The target is a bacterial YCII-related domain-containing protein.

Target sequence: MPTFITIGYGDEAGYRRLSDERKRAAHARDDELSASGARIGRAGDPIQVRNPDGAGVRVEPGPFLRSTLPIAGFAVIEAEDLDTAIERVSHTPCAMAHGVVEVWPLLP

Starting antibody Fv, with each chain numbered sequentially and its residues marked HC (heavy) or LC (light) to set them apart from the target's: VH: QVQLVQSGAEVKKPGSSVKVSCKASGGTFSYDVVSWVRQAPGQGLEYLGEVGLILGFTNYNKKFKGRVTITADKSTSTAYMELSSLRSEDTAVYYCARDGSDTEDENGAMSYWGQGTMVTVSS VL: DVVMTQSPLSLPVTLGQPASISCRSSQSLVDDDGDTFLNWFQQRPGQSPRRLIYKVSNRVSGVPDRFSGSGSGTDFTLKISRVEAEDVGVYYCMQFLELLLTFGQGTKLEIK

A model of the two together, with the target as the first chain:
């Protein structure tokens, strides 16, 4: 079964504006994904690592990827195809709360 | 019903730090935003910041310039606010407030309030 | 930051008479779904604040029906149809459209 990597971009203001019903539904969707075997986690602080030609490691704090919304979390999910993966994440917290979920097929 | 119980009054010296706790009884923080608000004697309400448990972000009032740290421990249903580099003007009652609602359609901002914690900063 | 301005700041009222408190925001409190993010709180002497009205006009369960909220966009009003002794306290409006939540200055309601 194909694997997808997801990146959740969060909007805390948008989350706060959701009704309690919608907040509970979004959390329940995450619980369903986790129960079906998805690995879901919140994003920690990123570190950039460079070592051109193996000549020396350089470490810089902060994300390399820039976006208008910060990354809130990641998931590893399995689905029969991309359309199924999209459906599975479409009601998760970032998707519902005026954020974004990126869905990346993991190629064999 | 959710009840918020805060830690007791504190007397602090200028330059020190204070950490106030806010324990929820009869509920959890699973879906909640927990906010901190203070009120200096005879003054109005001033928002300090919040922690959101679903997305994991914190937001702070810029007025405090990194002196405020807000955290939560889901296992004990307790939120914390730490204010560092205390000044006499930080003397206030500090409240925690939690989102939640009595209806499904309500977004419930600051529905439940703790009893307040008096923090006095004096030499 | 969204600035919330209340008037009056002090409101002496005779028992049984109506009271009206105004709140103005420095920008619209309406989101892209058309909802308006303005709450009213009451703080009785010596007590924590409590929420009275959410999203402009919706009474919290257990709040007497003599309290009502109205308004739109940037201009909001809290009304008490007949003031009772238990209504003494300070009333705050608060916006929660923007993340730095902000309160009005408060309106102290007193019985003459």
């Amino acid at each position: 079964m194909p694997t997808f990597i997801t990146i959740g971009y969060g909007d805390e203001a948008g989350y706060r504006r959701l009704s309690d019903e919608r907040k509970r539904a979004a959390h329940a969707r995450d619980d369903e994904l986790s129960a079906s075997g998805a690995r879901i986690g919140r994003a920690g602080d990123p570190i950039q690592v460079r070592n051109p030609d193996g000549a020396g490691v350089r470490v810089e704090p902060g994300p390399f990827l820039r976006s208008t919304l910060p990354i809130a979390g990641f998931a590893v999910i399995e689905a029969e195809d991309l359309d199924t993966a999209i459906e599975r994440v479409s009601h998760t917290p970032c998707a519902m709360a005026h954020g974004v979920v990126e869905v990346w097929p993991l190629l064999p | 019903q959710v009840q918020l119980v805060q830690s007791g009054a504190e007397v602090k010296k200028p330059g020190s730090s204070v950490k106030v706790s806010c324990k929820a009884s009869g509920g959890t923080f699973s879906y909640d935003v927990v906010s901190w608000v203070r009120q200096a004697p005879g003054q109005g309400l001033e928002y300090l910041g919040e922690v959101g448990l679903i997305l994991g972000f914190t937001n702070y009032n810029k007025k405090f310039k990194g002196r405020v740290t807000i955290t939560a421990d889901k296992s004990t249903s307790t939120a914390y606010m730490e204010l560092s580099s205390l000044r006499s003007e930080d003397t206030a009652v500090y409240y925690c407030a939690r989102d939640g609602s009595d209806t499904e359609d309500e977004n419930g901002a600051m529905s439940y309030w703790g009893q307040g914690t008096m923090v006095t900063v004096s030499s | 930051d969204v600035v919330m301005t209340q008037s009056p700041l002090s409101l002496p009222v005779t028992l049984g008479q109506p009271a009206s408190i105004s709140c103005r925001s420095s920008q619209s409190l309406v989101d892209d779904d058309g909802d308006t993010f303005l709450n009213w709180f009451q703080q009785r002497p010596g007590q924590s604040p409590r929420r009275l009205i959410y999203k402009v006009s919706n009474r919290v369960s257990g709040v007497p029906d003599r309290f009502s909220g109205s308004g739109s966009g940037t201009d909001f009003t809290l009304k008490i149809s007949r003031v009772e002794a238990e209504d003494v306290g300070v009333y705050y409006c608060m916006q929660f459209l923007e993340l730095l939540l902000t309160f009005g200055q408060g309106t102290k309601l007193e019985i003459k």

All structures and binding effects here are computed predictions, not measurements.

Problem: Round 1 tries HC Y31T/V33F. HC Tyr31 hydrogen-bonds through its backbone to target Tyr15 and rests against Arg24 and His27, while HC Val33 touches Tyr15 and Arg16. Is the predicted effect on affinity enhancing, neutral or detrimental?

Solution: Neutral, so the start remains the reference, the best design so far. HC Phe33 adds contact with Glu12, but HC Thr31 has no steady partner. The gain and loss may cancel.

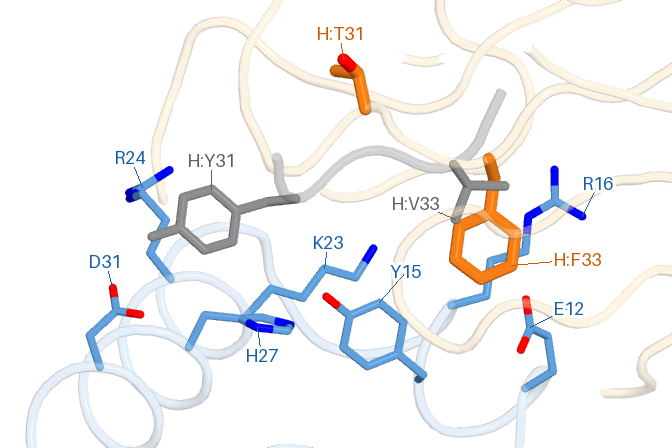
HC Y31T/V33F near target Glu12, Tyr15, Arg16 and His27, with old side chains gray, new ones orange and target residues blue. Here and below, any dashes link polar atoms that lie close in one sampled model; only those that persist from model to model count as bonds in the text.

Problem: Round 2 tries HC Y31V alone, removing the ring beside Arg24 and His27. Would you expect a gain or a loss for binding?

Solution: Seemingly a wash in the prediction. HC Val31 keeps the Tyr15 bond and His27 contact, and the HC Ser101 backbone picks up Arg24. The ring appears dispensable.

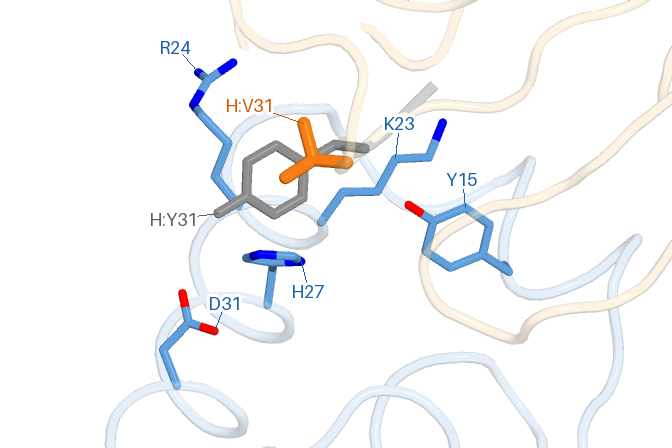
HC Y31V near target Tyr15, Arg24 and His27.

Problem: Round 3 tries HC I54T/E104P. HC Ile54 lies against Tyr15, His27 and Pro93. HC Glu104 forms a salt bridge with Arg24 and a backbone hydrogen bond with Glu21. Better binder, worse or equivalent?

Solution: A better predicted binder, and the new reference. HC Thr54 keeps the packing and adds hydrogen bonds to Tyr15 and His27, so its hydroxyl probably suits these polar rings. HC Pro104 loses the salt bridge but keeps the backbone bond and may stiffen CDR-H3. Neither substitution can be credited alone.

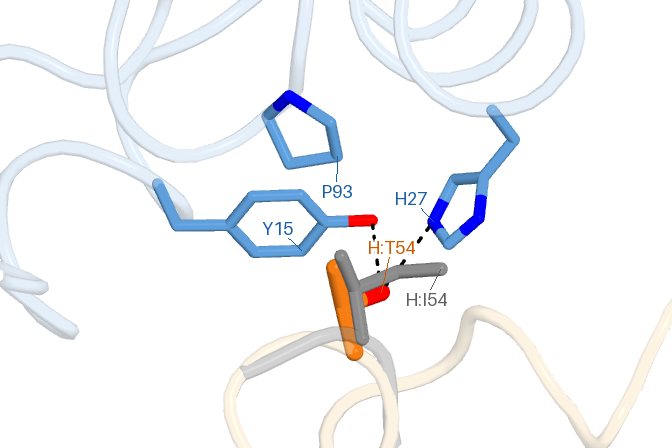
HC I54T near target Tyr15, His27 and Pro93.

Problem: Round 4 tries HC A109E, at a CDR-H3 alanine that only grazes Arg16. Would the variant bind more weakly than the reference, or more strongly?

Solution: Far more weakly, by prediction, and no reliable pose emerges. Although glutamate could pair with arginine, there may be no room for a larger, charged group here.

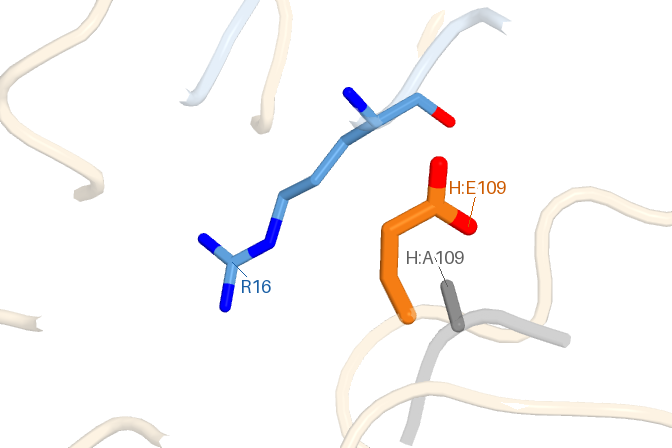
HC A109E near target Arg16.

Problem: Round 5 tries HC L55D/F57P in CDR-H2. HC Leu55 touches Gly10, Asp11 and Ala72, and HC Phe57 covers Gly10, Pro70, Ile71 and Ala72. How would you classify the predicted effect on affinity?

Solution: Strongly detrimental, with no dependable pose to inspect. Burying a charge, losing an aromatic ring and constraining the backbone could each contribute.

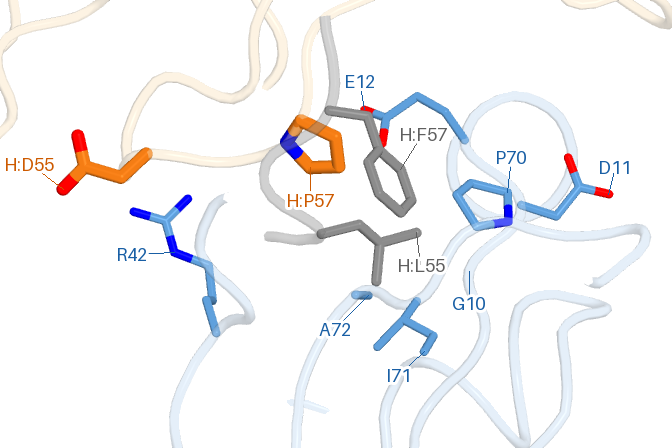
HC L55D/F57P laid onto the reference pose, near target Gly10, Asp11, Pro70 and Ala72.

Problem: Round 6 tries HC L55D/N107M. HC Leu55 meets Gly10, Asp11 and Ala72, while HC Asn107 hydrogen-bonds to the backbone of Arg16, Arg17 and Leu18. Is this a gain or a loss, in your view?

Solution: A large predicted loss, and the binder cannot be placed with confidence. HC Asp55 is again suspect, but methionine cannot replace asparagine's hydrogen bonds, so either substitution may be responsible.

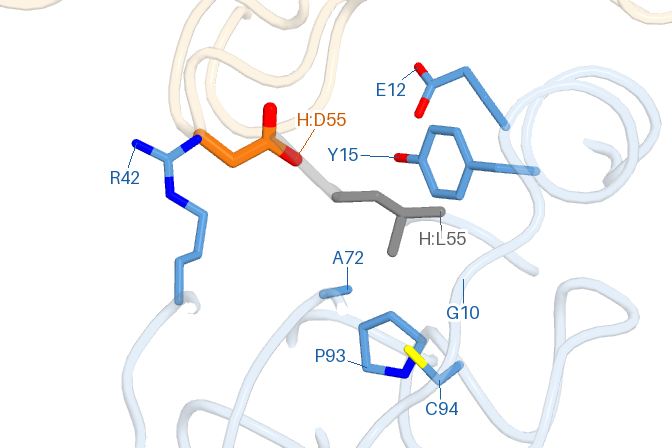
HC L55D laid onto the reference pose, near target Gly10, Tyr15 and Ala72.

Problem: Round 7 tries HC L55F, at the same leucine beside Gly10, Asp11 and Ala72. Evaluate it: better binder, worse or equivalent?

Solution: Better, as computed, and it becomes the reference. HC Phe55 keeps those neighbors and also reaches Tyr15, Pro93 and Cys94, while HC Tyr47 gains a hydrogen bond to Arg16. The larger ring probably fills a mostly nonpolar hollow more completely.

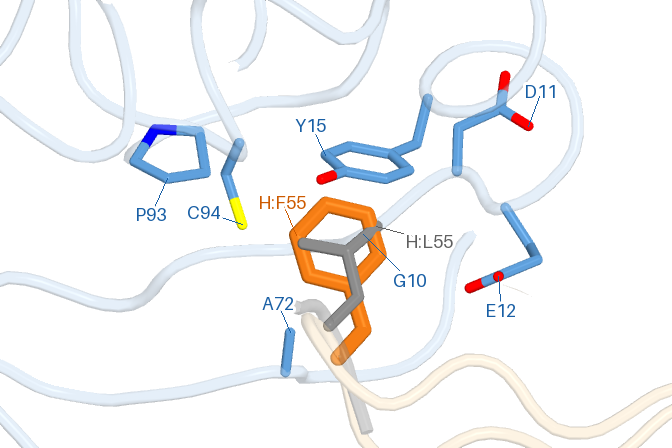
HC L55F near target Gly10, Tyr15, Ala72, Pro93 and Cys94.

Problem: Round 8 tries HC E106D/LC D31K. HC Glu106 shares a backbone hydrogen bond with Asp20, and LC Asp31 forms a salt bridge with Arg17. Weaker binding or stronger?

Solution: Stronger, the prediction says, and both substitutions carry forward. HC Asp106 keeps its bond, and CDR-H3 gains backbone bonds to Asp20 and Arg24. LC Lys31 lies against Arg17 despite their like charges. A better-seated loop may help, but the contacts do not fully explain the result.

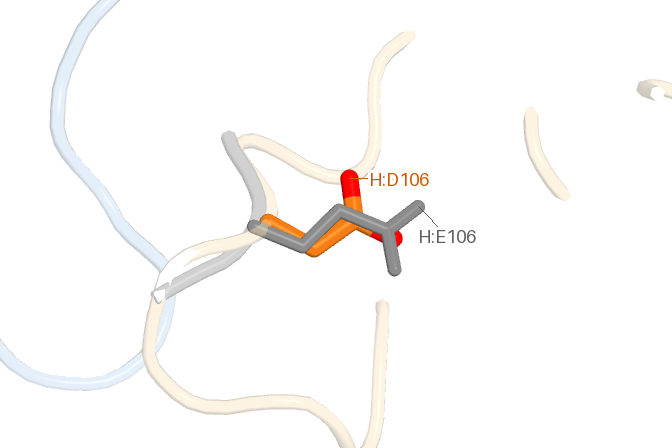
HC E106D, with no target residue close enough to be drawn.

Problem: Round 9 tries HC Y31D/LC K31D. HC Tyr31 now touches only His27, and LC Lys31 leans on Arg17. Is the modelled effect on affinity enhancing, neutral or detrimental?

Solution: Detrimental. HC Asp31 forms a salt bridge with Arg24 and LC Asp31 with Arg17, while HC Ser101 loses its backbone bond to Arg24. These charge pairs may not repay the cost of shedding water.

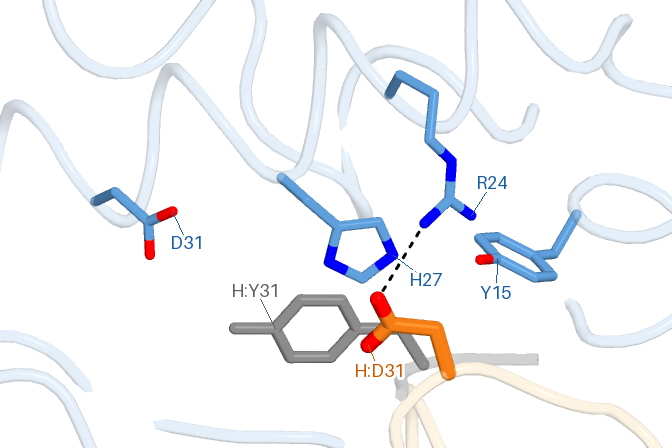
HC Y31D near target Tyr15, Arg24 and His27.

Problem: Round 10 tries HC Y31D alone, at the tyrosine beside His27. Do you expect a gain or a loss?

Solution: Seemingly neither, as modelled. HC Asp31 touches His27 and bonds through its backbone to Tyr15. This points to LC K31D as the liability in round 9, at least in that pairing.

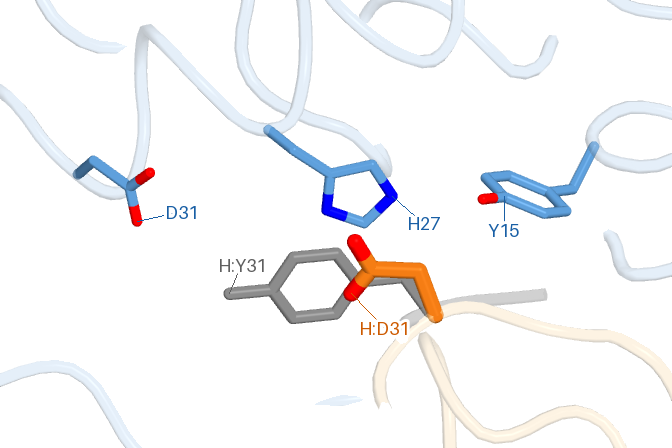
HC Y31D near target Tyr15 and His27.

Problem: Round 11 tries HC F57S/N107W. HC Phe57 covers Gly10 and Pro70 through Ala72, while HC Asn107 hydrogen-bonds to Arg17, Leu18 and Lys23. Better binder, worse or equivalent?

Solution: A far worse predicted binder, with a shifted pose. HC Ser57 bonds to Glu12 but keeps only Pro70 from its old patch. HC Trp107 rests on Asp20, Lys23 and Arg24 without asparagine's bonds, and HC Val33 and HC Tyr47 let go of Arg16. Either substitution may remove an anchor.

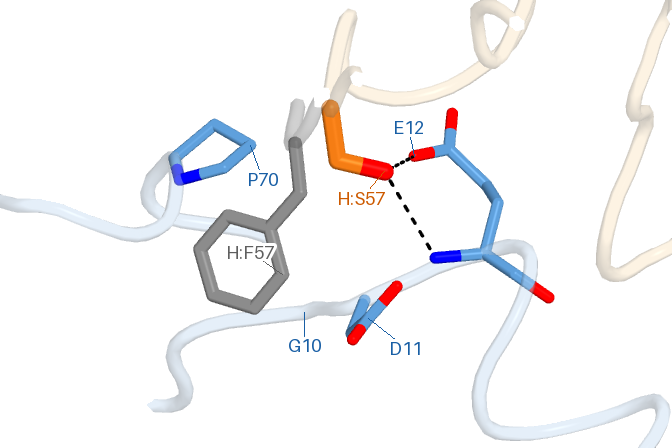
HC F57S near target Gly10, Glu12 and Pro70, with the old binder laid onto the new pose.

Problem: Round 12 tries LC D32Y/L101W. LC Asp32 forms a salt bridge with Arg17 and a hydrogen bond with His98, and LC Leu101 touches Arg16. Would binding be weaker or stronger?

Solution: Much weaker in the prediction. LC Tyr32 loses both bonds and only brushes His98. LC Trp101 contacts Ala13 and Arg16, while HC Tyr47 and HC Pro104 lose hydrogen bonds. Lost charge pairing and crowding around Arg16 are both plausible causes.

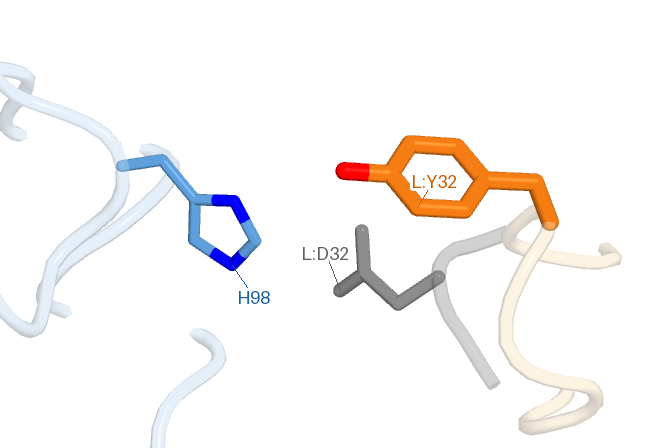
LC D32Y near target His98, with the old binder laid onto the new pose.

Problem: Round 13 tries HC G52W/D99Q. HC Gly52 hardly reaches Glu12, and HC Asp99 forms a salt bridge with Arg16. How would you classify the computed effect on affinity?

Solution: Strongly detrimental, with no trustworthy pose. Glutamine removes a countercharge for Arg16, and tryptophan may not fit where glycine sits. Their effects cannot be separated.

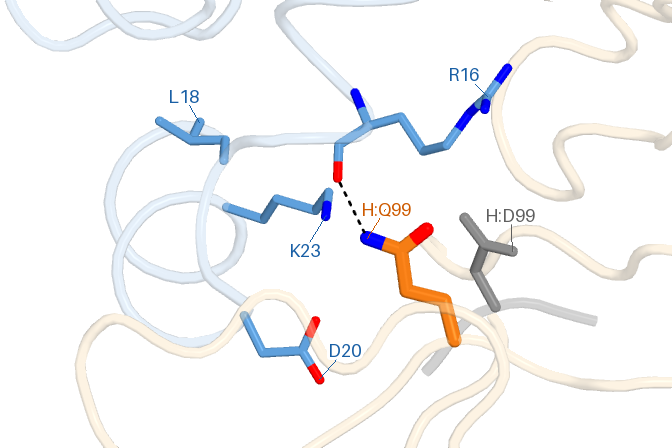
HC D99Q near target Arg16, Leu18, Asp20 and Lys23.

Problem: Round 14 tries LC F37L, at a CDR-L1 ring lying against Arg17. Would you call it a gain or a loss for binding?

Solution: A predicted loss, although LC Leu37 still touches Arg17. A flat aromatic face probably suits arginine's charged group better than a branched chain does.

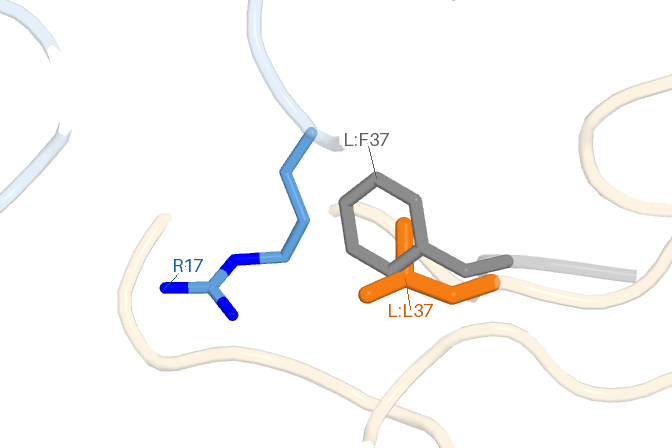
LC F37L near target Arg17.

Problem: Round 15 tries HC D105N, at a CDR-H3 aspartate that skims Ser19. Better binder, worse or equivalent?

Solution: Equivalent by prediction, so the reference stands. HC Asn105 stays just as peripheral, suggesting that this charge matters little.

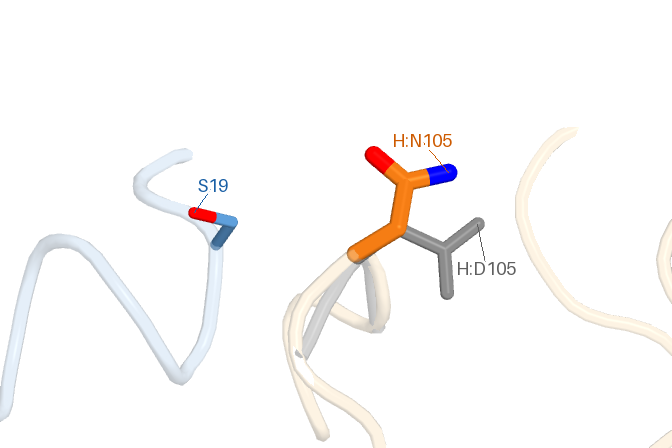
HC D105N near target Ser19.

Problem: Round 16 tries LC L99M, at a CDR-L3 leucine touching Glu12 and Ala13. Weaker binding or stronger?

Solution: Probably neither, as the two are modelled roughly equal, and the reference stays. LC Met99 makes the same contacts, so a similarly sized nonpolar chain seems sufficient.

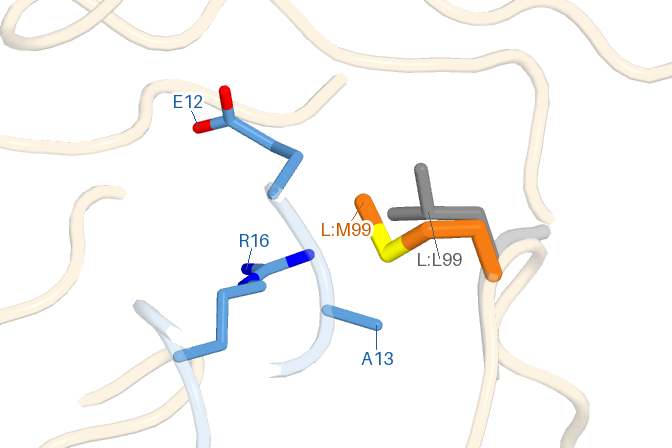
LC L99M near target Glu12, Ala13 and Arg16.

Problem: Round 17 tries HC F29W/V33W. HC Phe29 has no lasting target contact, and HC Val33 sits against Tyr15 and Arg16. Is the expected effect on affinity enhancing, neutral or detrimental?

Solution: Detrimental. HC Trp33 bonds to Glu12 and reaches Lys23, but HC Thr54 loses its Tyr15 bond and nearby CDR-H2 packing changes. The added bulk may displace that loop, though HC Trp29, still without steady contact, could also act indirectly.

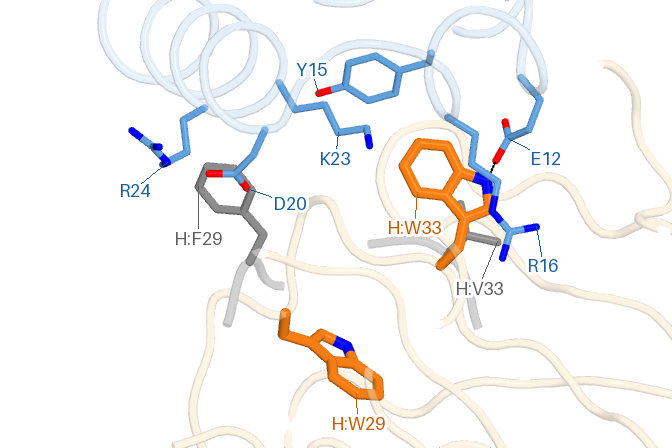
HC F29W/V33W near target Glu12, Tyr15, Arg16 and Lys23.

The best design overall comes from round 8 and is predicted to bind far better than the start. It carries HC I54T/L55F/E104P/E106D and LC D31K.

Final sequence: VH: QVQLVQSGAEVKKPGSSVKVSCKASGGTFSYDVVSWVRQAPGQGLEYLGEVGLTFGFTNYNKKFKGRVTITADKSTSTAYMELSSLRSEDTAVYYCARDGSDTPDDNGAMSYWGQGTMVTVSS VL: DVVMTQSPLSLPVTLGQPASISCRSSQSLVKDDGDTFLNWFQQRPGQSPRRLIYKVSNRVSGVPDRFSGSGSGTDFTLKISRVEAEDVGVYYCMQFLELLLTFGQGTKLEIK

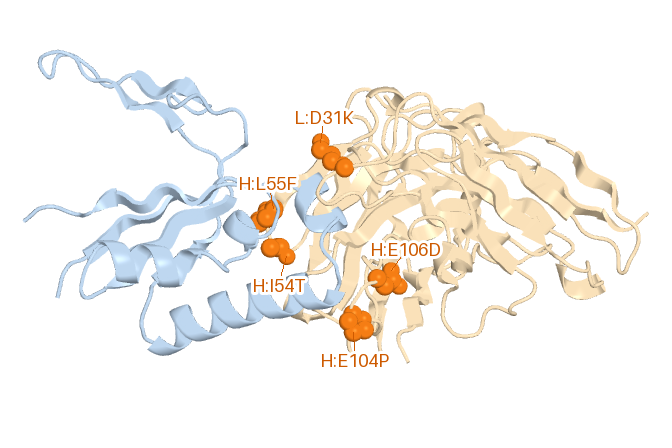
The final complex, with the target pale blue, the binder pale orange and side chains that differ from the start as orange spheres.

The predictions favor aromatic rings at HC 55 and HC 57, covering the target surface around Gly10, Ala72 and Pro93. HC L55F is the only improvement made by a lone substitution. Beside it they favor a small hydrogen-bonding residue at HC 54, tested only together with HC Pro104.

They also favor enclosing the target's neighboring arginines. Arg16 pairs with HC Glu50 and HC Asp99, while Arg17 meets acidic LC Asp32 and aromatic LC Phe37. HC Asn107 and the CDR-H3 backbone hold the target backbone between Arg17 and Glu21. Extra salt bridges are not automatically useful, since lysine appears preferable to aspartate at LC 31.

HC 31, HC 105 and LC 99 tolerate the single substitutions tried. The predictions disfavor glutamate at HC 109 and leucine at LC 37. On the less certain evidence of paired substitutions, they also disfavor aspartate at HC 55, tryptophan in place of smaller interface residues, and giving up HC Phe57, HC Asp99, HC Asn107 or LC Asp32.